# Nanobody variants against a Tox-REase-7 domain protein

The target is a Tox-REase-7 domain-containing protein from Archangiaceae, possibly just one domain of it.

Target sequence: MPPNRPIGSSPTQNSQLQTDIEYLQKLGAKNIRVNQQQVTMENVQRVGTNRPDLQFDYNGRRYHVEYDTPTSGRGVGHQVRISSNDPDAEIILLIVP

Starting nanobody: EVQLVESGGGVVQPGRSLRLSCAASGFEIPVSDMHWVRQAPGKGLEWIGNIRMAGTTNYNPSLKSLVTISRDDSTNTLYLQMNSLRAEDTAIYYCARANRNPGGQPLSYWGKGTLVTVSS

Folding the sequences together gives this model.
């Protein structure tokens, strides 16, 4: 079971996060990390110092989900850092009001 | 290689319903942000809506009561259901995938489109 950790103070974003985790578990995703240091898919190696909101493996790719608001814009900076740490990283930006 | 192929277009009578399909290859629809966009003759692009991870959908408010976006994860296929079609719904309908990388275009992978003509 992935840890039941918040990704911030937003109840709406944390509720969406729990829905997404349940969906991913049913989909068969593996190595789900929540608000934890970024890791590679190979050997689960820690890279950089950032903490993506949600990470998981699915069909041979490592995905990173960042939750943002319509007005924040902070998610873009997070996406750049994830890609800098791991050029093979897949990034999903989800806008949750 | 990412590919998107729309199908199901054609000539339909006003008031009828139509379901369009978008077959995807080279990526996984279940973890993608997928969009439908249309272009009526002589008009600009009109966003219809999207479906993303966990099945969350958002719709253009002007079309919300007329359309439903769904997908079949097992066949990697995206759908657009359209109801109560009118002549103004005549357009080329495209499916598209949102760009996953920062600094890229918002919708970077597009199908070739499928034409829907609503006519008596």

The target site combines a helical face (Q16 to L27), largely hydrophobic strands (including F56, Y58, Y63 and I91 to I95), and a loop and helix spanning P70 to Q79. Numbering is sequential along each chain, not by antibody convention. All structures and outcomes come from computation, not experiment. Each variant is compared with its parent, the best design so far.

## CDR1 and its neighbours

Variant 1 combines V31→F, A54→M and P102→A. V31 rests on target F56, Y58 and Y63, A54 on target D20 and Y23, and P102 on target Q79. The predicted effect on binding is a reduction. No reliable pose emerges, so contacts cannot explain the loss.

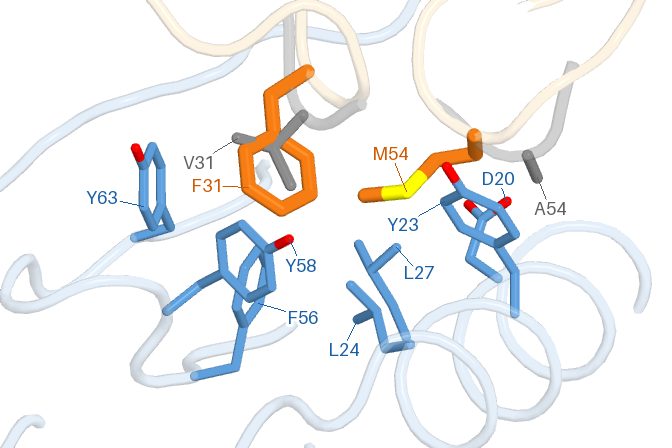
V31→F and A54→M near target D20, Y23, F56 and Y58, with old side chains gray, new ones orange and target residues blue. Throughout, dashed lines are the polar contacts of just the one model drawn; the description keeps to bonds found in a majority of the models.

Variant 2 makes P30→I, V31→M and R52→L. P30 meets target Y23 and L27, V31 the aromatic cluster, and R52 target L94 and the I95 backbone. According to the prediction, this binder is better at holding the target, and it becomes the parent. M31 adds target L24 and I92, L52 lies against target Q16 and L94, and binder D33 and N50 now hydrogen-bond to the I95 backbone. Binder positions 28 and 30 loosen their contacts. Flexible methionine plausibly fills the hydrophobic patch better, though no replacement is isolated.

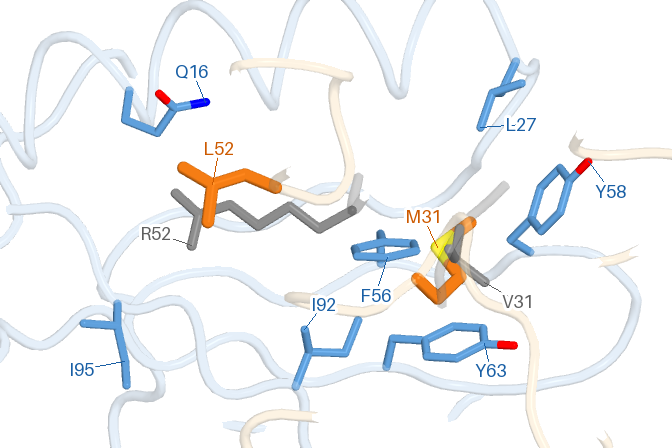
V31→M and R52→L near target Q16, F56, Y58, Y63 and I92.

Variant 3 tries I30→L and S32→N. I30 grazes target Y23, L27 and Y58, and S32 grazes target I92 and L94. All told, the variant is predicted to bind more weakly. L30 gains a backbone hydrogen bond to target Y23 and N32 stays marginal, leaving the decline unexplained.

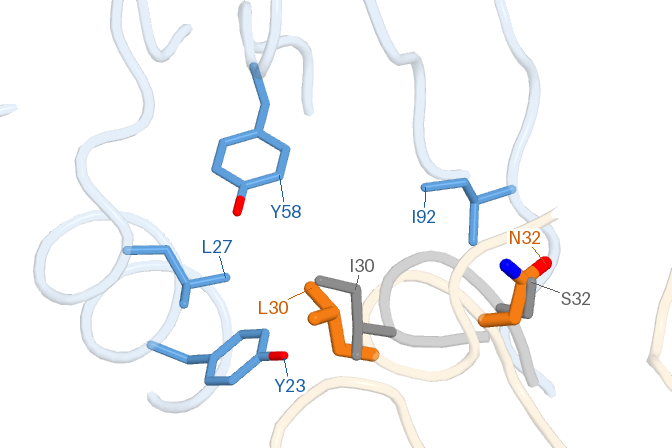
I30→L and S32→N near target Y23, L27, Y58 and I92.

## Contacts across the three loops

Variant 4 carries M53→L, N58→D and R100→Y. M53 sits against target D20, Y23, L24 and L94, and N58 against target P97. R100 forms a salt bridge with target D68 and touches Q79 and L93. With these replacements, computed binding is reduced. L53 lacks the parent's backbone hydrogen bond to target Y23, D58 withdraws, and Y100 trades the salt bridge for added packing on target E66 and I91. Any of these could be responsible.

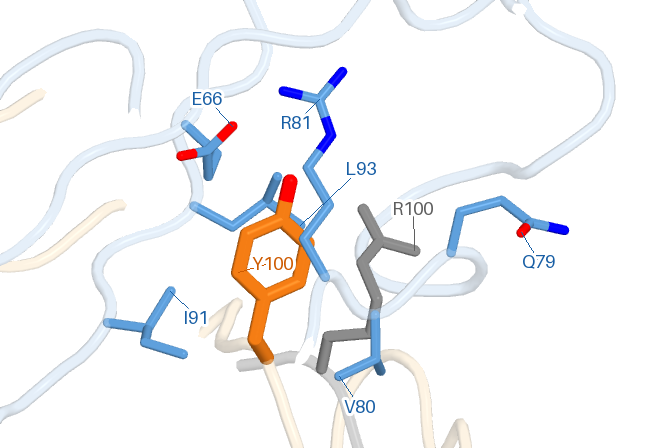
R100→Y near target E66, Q79, I91 and L93, with the old binder laid onto the new pose.

Variant 5 makes I30→V, M31→F and S32→R. M31 occupies the hydrophobic patch, while its two neighbours only skim the target. Binding-wise, the modelled variant is impaired. V30 meets target Y23, F31 adds target L27, and R32 pairs with target E90, but binder M53 loses its backbone bond to Y23. Bulkier CDR1 residues may disturb the seating of CDR2.

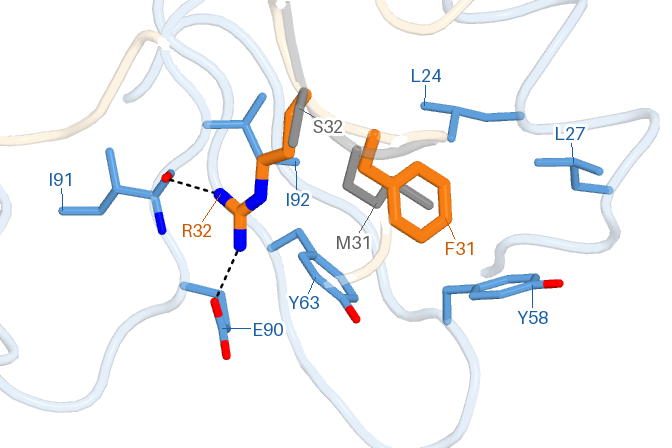
M31→F and S32→R near target L27, Y58, E90 and I91.

Variant 6 introduces E28→R, N50→R and T56→R. E28 brushes target Y58 and N59, N50 bonds to the target I95 backbone, and T56 to target Q16. The predicted effect is a large reduction in binding. The complex has no dependable pose; three long, positive side chains may crowd the site or repel one another.

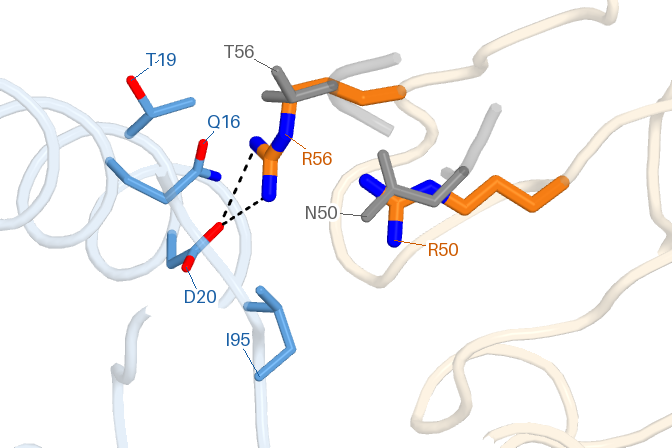
T56→R and N50→R near target Q16, T19, D20 and I95.

Variant 7 combines M31→V, T56→R and N101→F. M31 fills its patch, T56 bonds to target Q16, and N101 grazes target V76. According to the prediction, the binder becomes worse at holding the target. V31 no longer reaches target L24 or I92, R56 keeps the hydrogen bond without the packing, and F101 finds no lasting partner. This fits a benefit from methionine's reach.

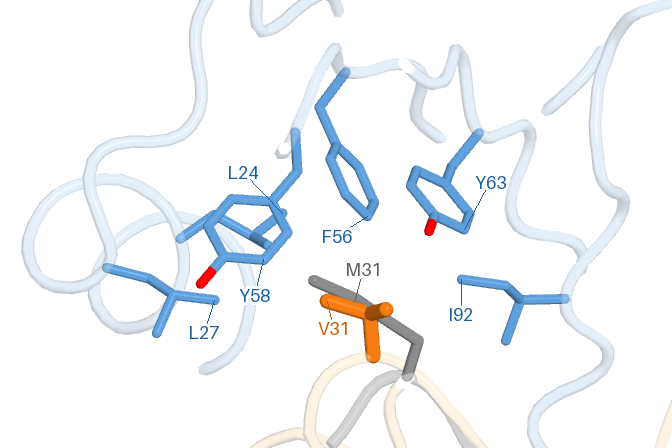
M31→V near target L24, F56, Y58, Y63 and I92.

Variant 8 tries M31→Y, M53→V and R100→D. The methionines cover the target's aromatic cluster and adjacent helix, and R100 pairs with target D68. All told, predicted binding is far weaker, and the pose is uncertain. Valine may underfill the helix contact, and aspartate may be repelled by target E66 and D68.

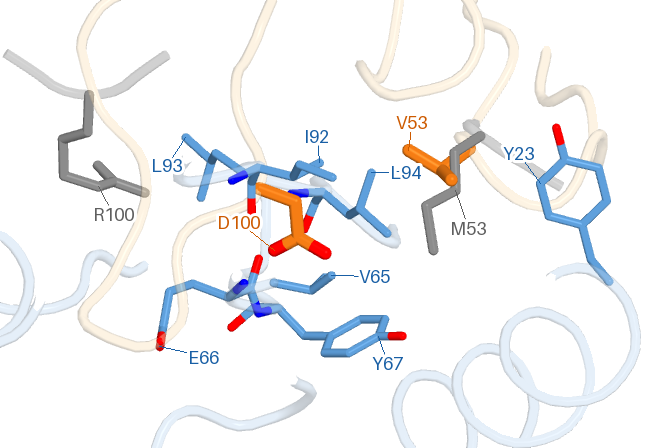
M53→V and R100→D near target Y23, E66, L93 and L94, with the variant laid onto the parent's pose.

Variant 9 makes I30→Y and R100→Y. I30 only skims target Y23, L27 and Y58, while R100 holds its salt bridge. With both applied, binding is expected to be enhanced, and this becomes the parent. Y30 lies against target L27 and Y58 and hydrogen-bonds to Y58 and, through its backbone, Y23. Y100 contacts target Q79 and I91 and bonds to the Q79 and V80 backbones. Binder M31 loses target Y58. Tyrosine's ring and hydroxyl seem to suit these mixed surfaces. Since variant 4 also carries R100→Y, the accompanying replacements evidently matter.

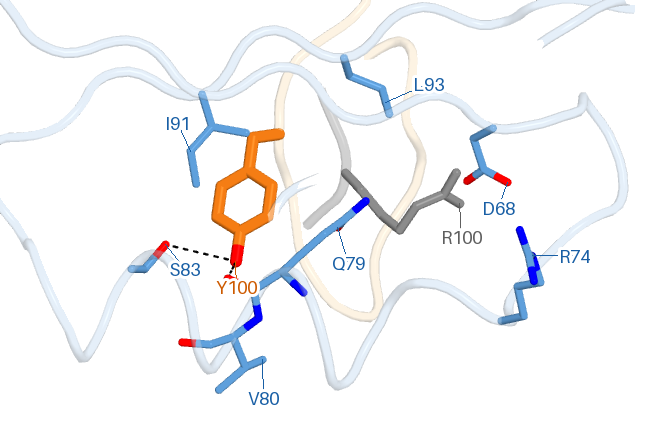
R100→Y near target D68, Q79, V80 and I91.

## CDR2 and the target's I95 strand

Variant 10 carries E28→A, Y30→P and L52→Y. E28 has no stable partner, Y30 engages target Y23, L27 and Y58, and L52 touches target Q16 and L94. Binding-wise, the variant is predicted to be improved, and it becomes the parent. Y52 extends to target I95 and V96 and bonds to the I95 backbone, which binder N50 releases. A28 stays free and P30 makes little contact, while binder M31, M53 and A54 gain target Y58, F56 and T19, respectively. Broader strand coverage is a likely reason, although all three replacements arrive together.

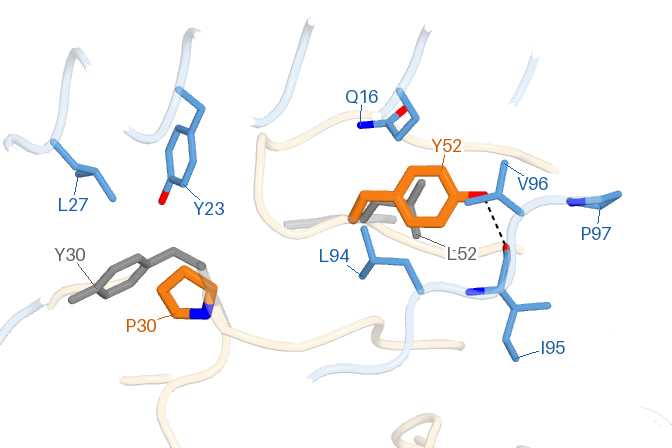
L52→Y and Y30→P near target Q16, Y23, L94, I95 and V96.

Variant 11 introduces D33→Y and M53→F. D33 touches target L94 and bonds to the I95 backbone; M53 nestles among target D20, Y23, L24 and F56. The computed effect on binding is a large reduction. No trustworthy pose results, perhaps because two rigid rings overfill the centre of the interface.

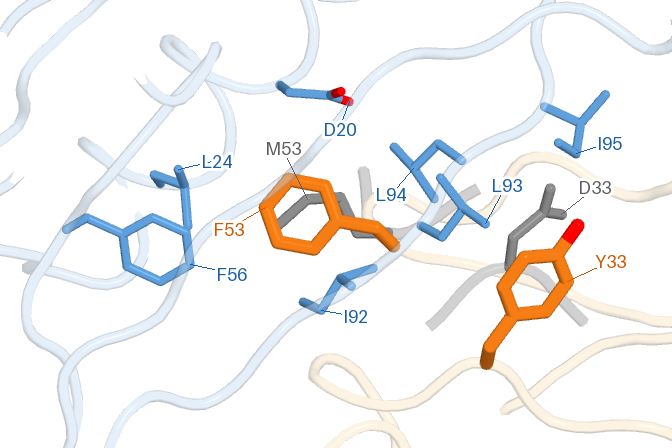
M53→F and D33→Y near target D20, L24, F56, L94 and I95.

Variant 12 combines Y52→R, G104→A and L107→F. Y52 covers the strand, G104 skims target P70 to G73, and L107 grazes target I95. According to the prediction, the binder is much worse at holding the target, and its placement is unresolved. Losing the ring may contribute, but the starting design docks with R52, so the CDR3 changes are also suspect.

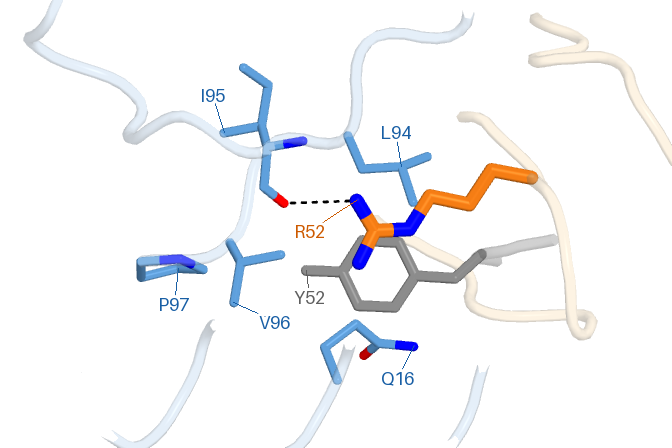
Y52→R near target Q16 and L94 to P97.

## CDR2 and CDR3 together

Variant 13 makes Y52→W and Y100→T. Y52 lies along the strand. In this parent, Y100 sits among target E66, D68, P70, G75, V76, H78, I91 and L93, hydrogen-bonding to D68. All told, modelled binding is far weaker. The pose shifts: W52 bonds to target D20, both W52 and binder D33 lack the bond to target I95, and T100 scarcely contacts the target. An emptied pocket and lost strand bonds probably both count.

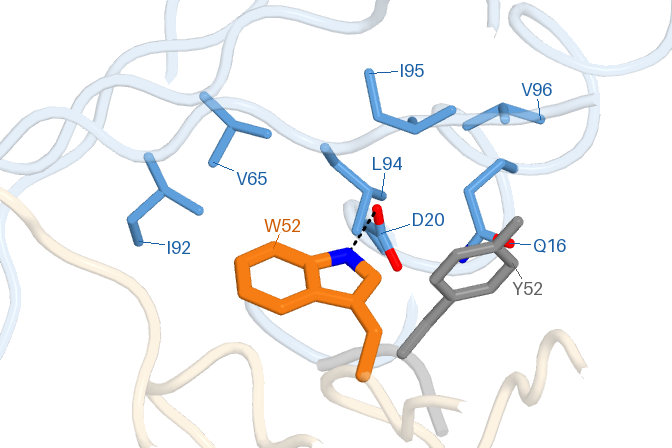
Y52→W near target Q16, D20, V65, I92 and L94.

Variant 14 tries D33→R, M53→D and A54→G. D33 bonds to the strand, while M53 and A54 press on the target helix around D20 and Y23. With these applied, predicted binding is sharply reduced, and no convincing pose remains. Placing aspartate beside target D20 in a largely hydrophobic pocket is one plausible cost.

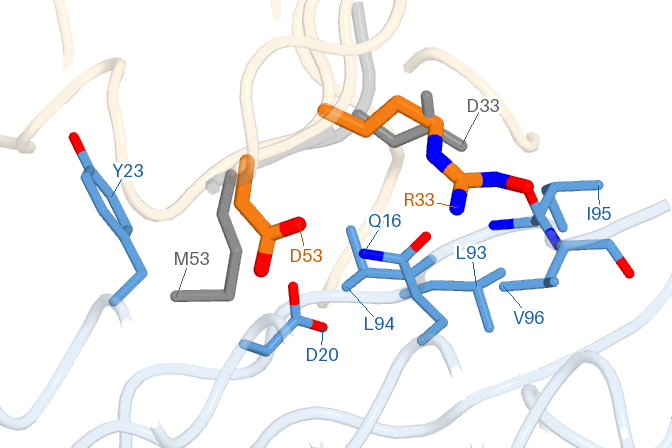
M53→D and D33→R near target D20, Y23, L94 and I95.

Variant 15 carries N99→V and Y100→F. N99 brushes target Q79 and L93, and Y100 fills its pocket. Binding-wise, the variant is greatly impaired in the model. V99 remains marginal and F100 touches only target Q79 and V80. Binder R71 loses its bond to target Y23, and binder P106 leaves target P70. The hydroxyl may hold the ring in place, though N99→V prevents a clean test.

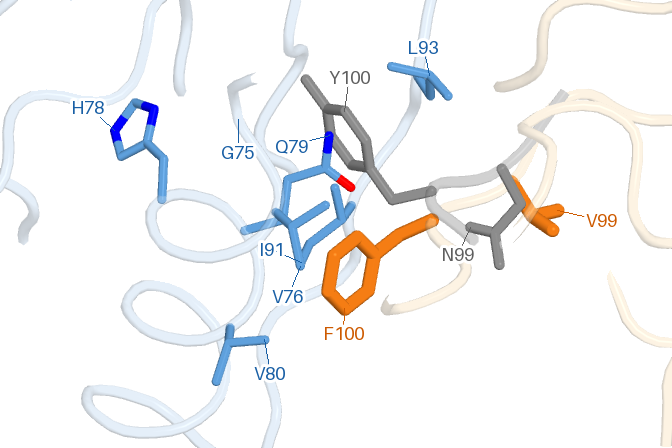
Y100→F and N99→V near target V76, Q79, V80 and L93.

Variant 16 introduces Y52→V, N101→I and P106→W. Y52 spans target Q16 and L94 to V96, N101 skims target G73 and V76, and P106 rests on target P70 and I95. The predicted effect is a large drop in binding. V52 retains only target L94, and I101 stays peripheral. New bonds from W106 and binder N50 to the target backbone apparently cannot offset the lost packing.

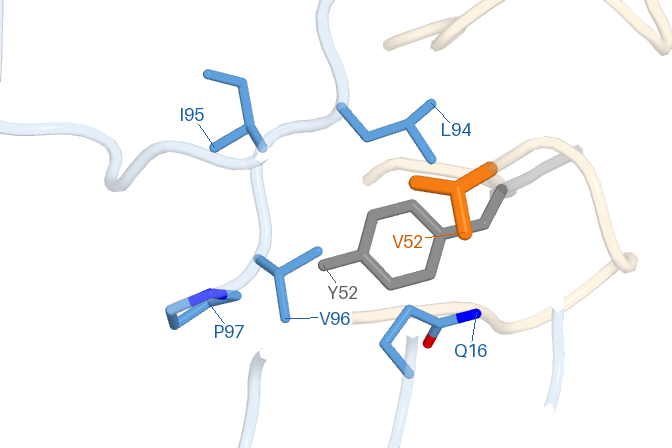
Y52→V near target Q16, L94, I95 and V96.

Variant 17 combines A54→G and N99→L. A54 contacts target T19, D20 and Y23, and N99 lightly touches target Q79 and L93. According to the prediction, the binder holds the target far less well. G54 hardly reaches the helix, L99 only grazes target I91, and binder T56, Y100 and P106 each lose some packing. Alanine's methyl may both fill space and stiffen the loop, but the replacement at 99 could also contribute.

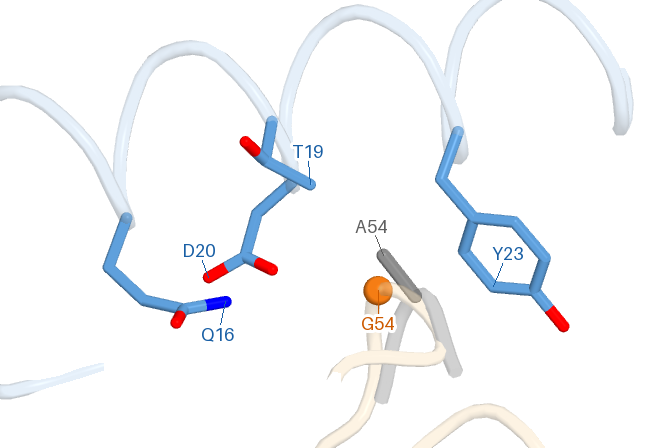
A54→G near target Q16, T19, D20 and Y23.

## The whole interface

The best design is variant 10, which differs from the start by E28→A, V31→M, R52→Y and R100→Y; position 30 is proline again. Its predicted binding is far better than the start's, and its interface is modelled with confidence.

Final sequence: EVQLVESGGGVVQPGRSLRLSCAASGFAIPMSDMHWVRQAPGKGLEWIGNIYMAGTTNYNPSLKSLVTISRDDSTNTLYLQMNSLRAEDTAIYYCARANYNPGGQPLSYWGKGTLVTVSS

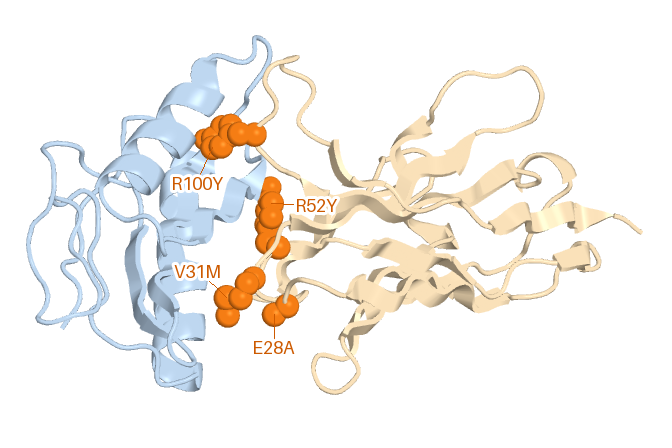
The final complex, with the target pale blue, the binder pale orange and side chains that differ from the start as orange spheres.

The predictions favor flexible hydrophobic side chains at binder positions 31 and 53, here methionines against the target's aromatic cluster and helix, with a small alanine at 54. They favor tyrosine at 52, along the target I95 strand, and at 100, beside target D68, each combining packing with a hydrogen bond. Binder D33, T56 and R71 supply further hydrogen bonds, while A98, P102 and P106 add compact nonpolar contacts.

They disfavor variants with rings at 31, substitutes for M53 or either tyrosine, glycine at 54, bulky residues at 33, or arginine at 50 or 56. Because every variant changes several positions, these preferences are inferred from combinations.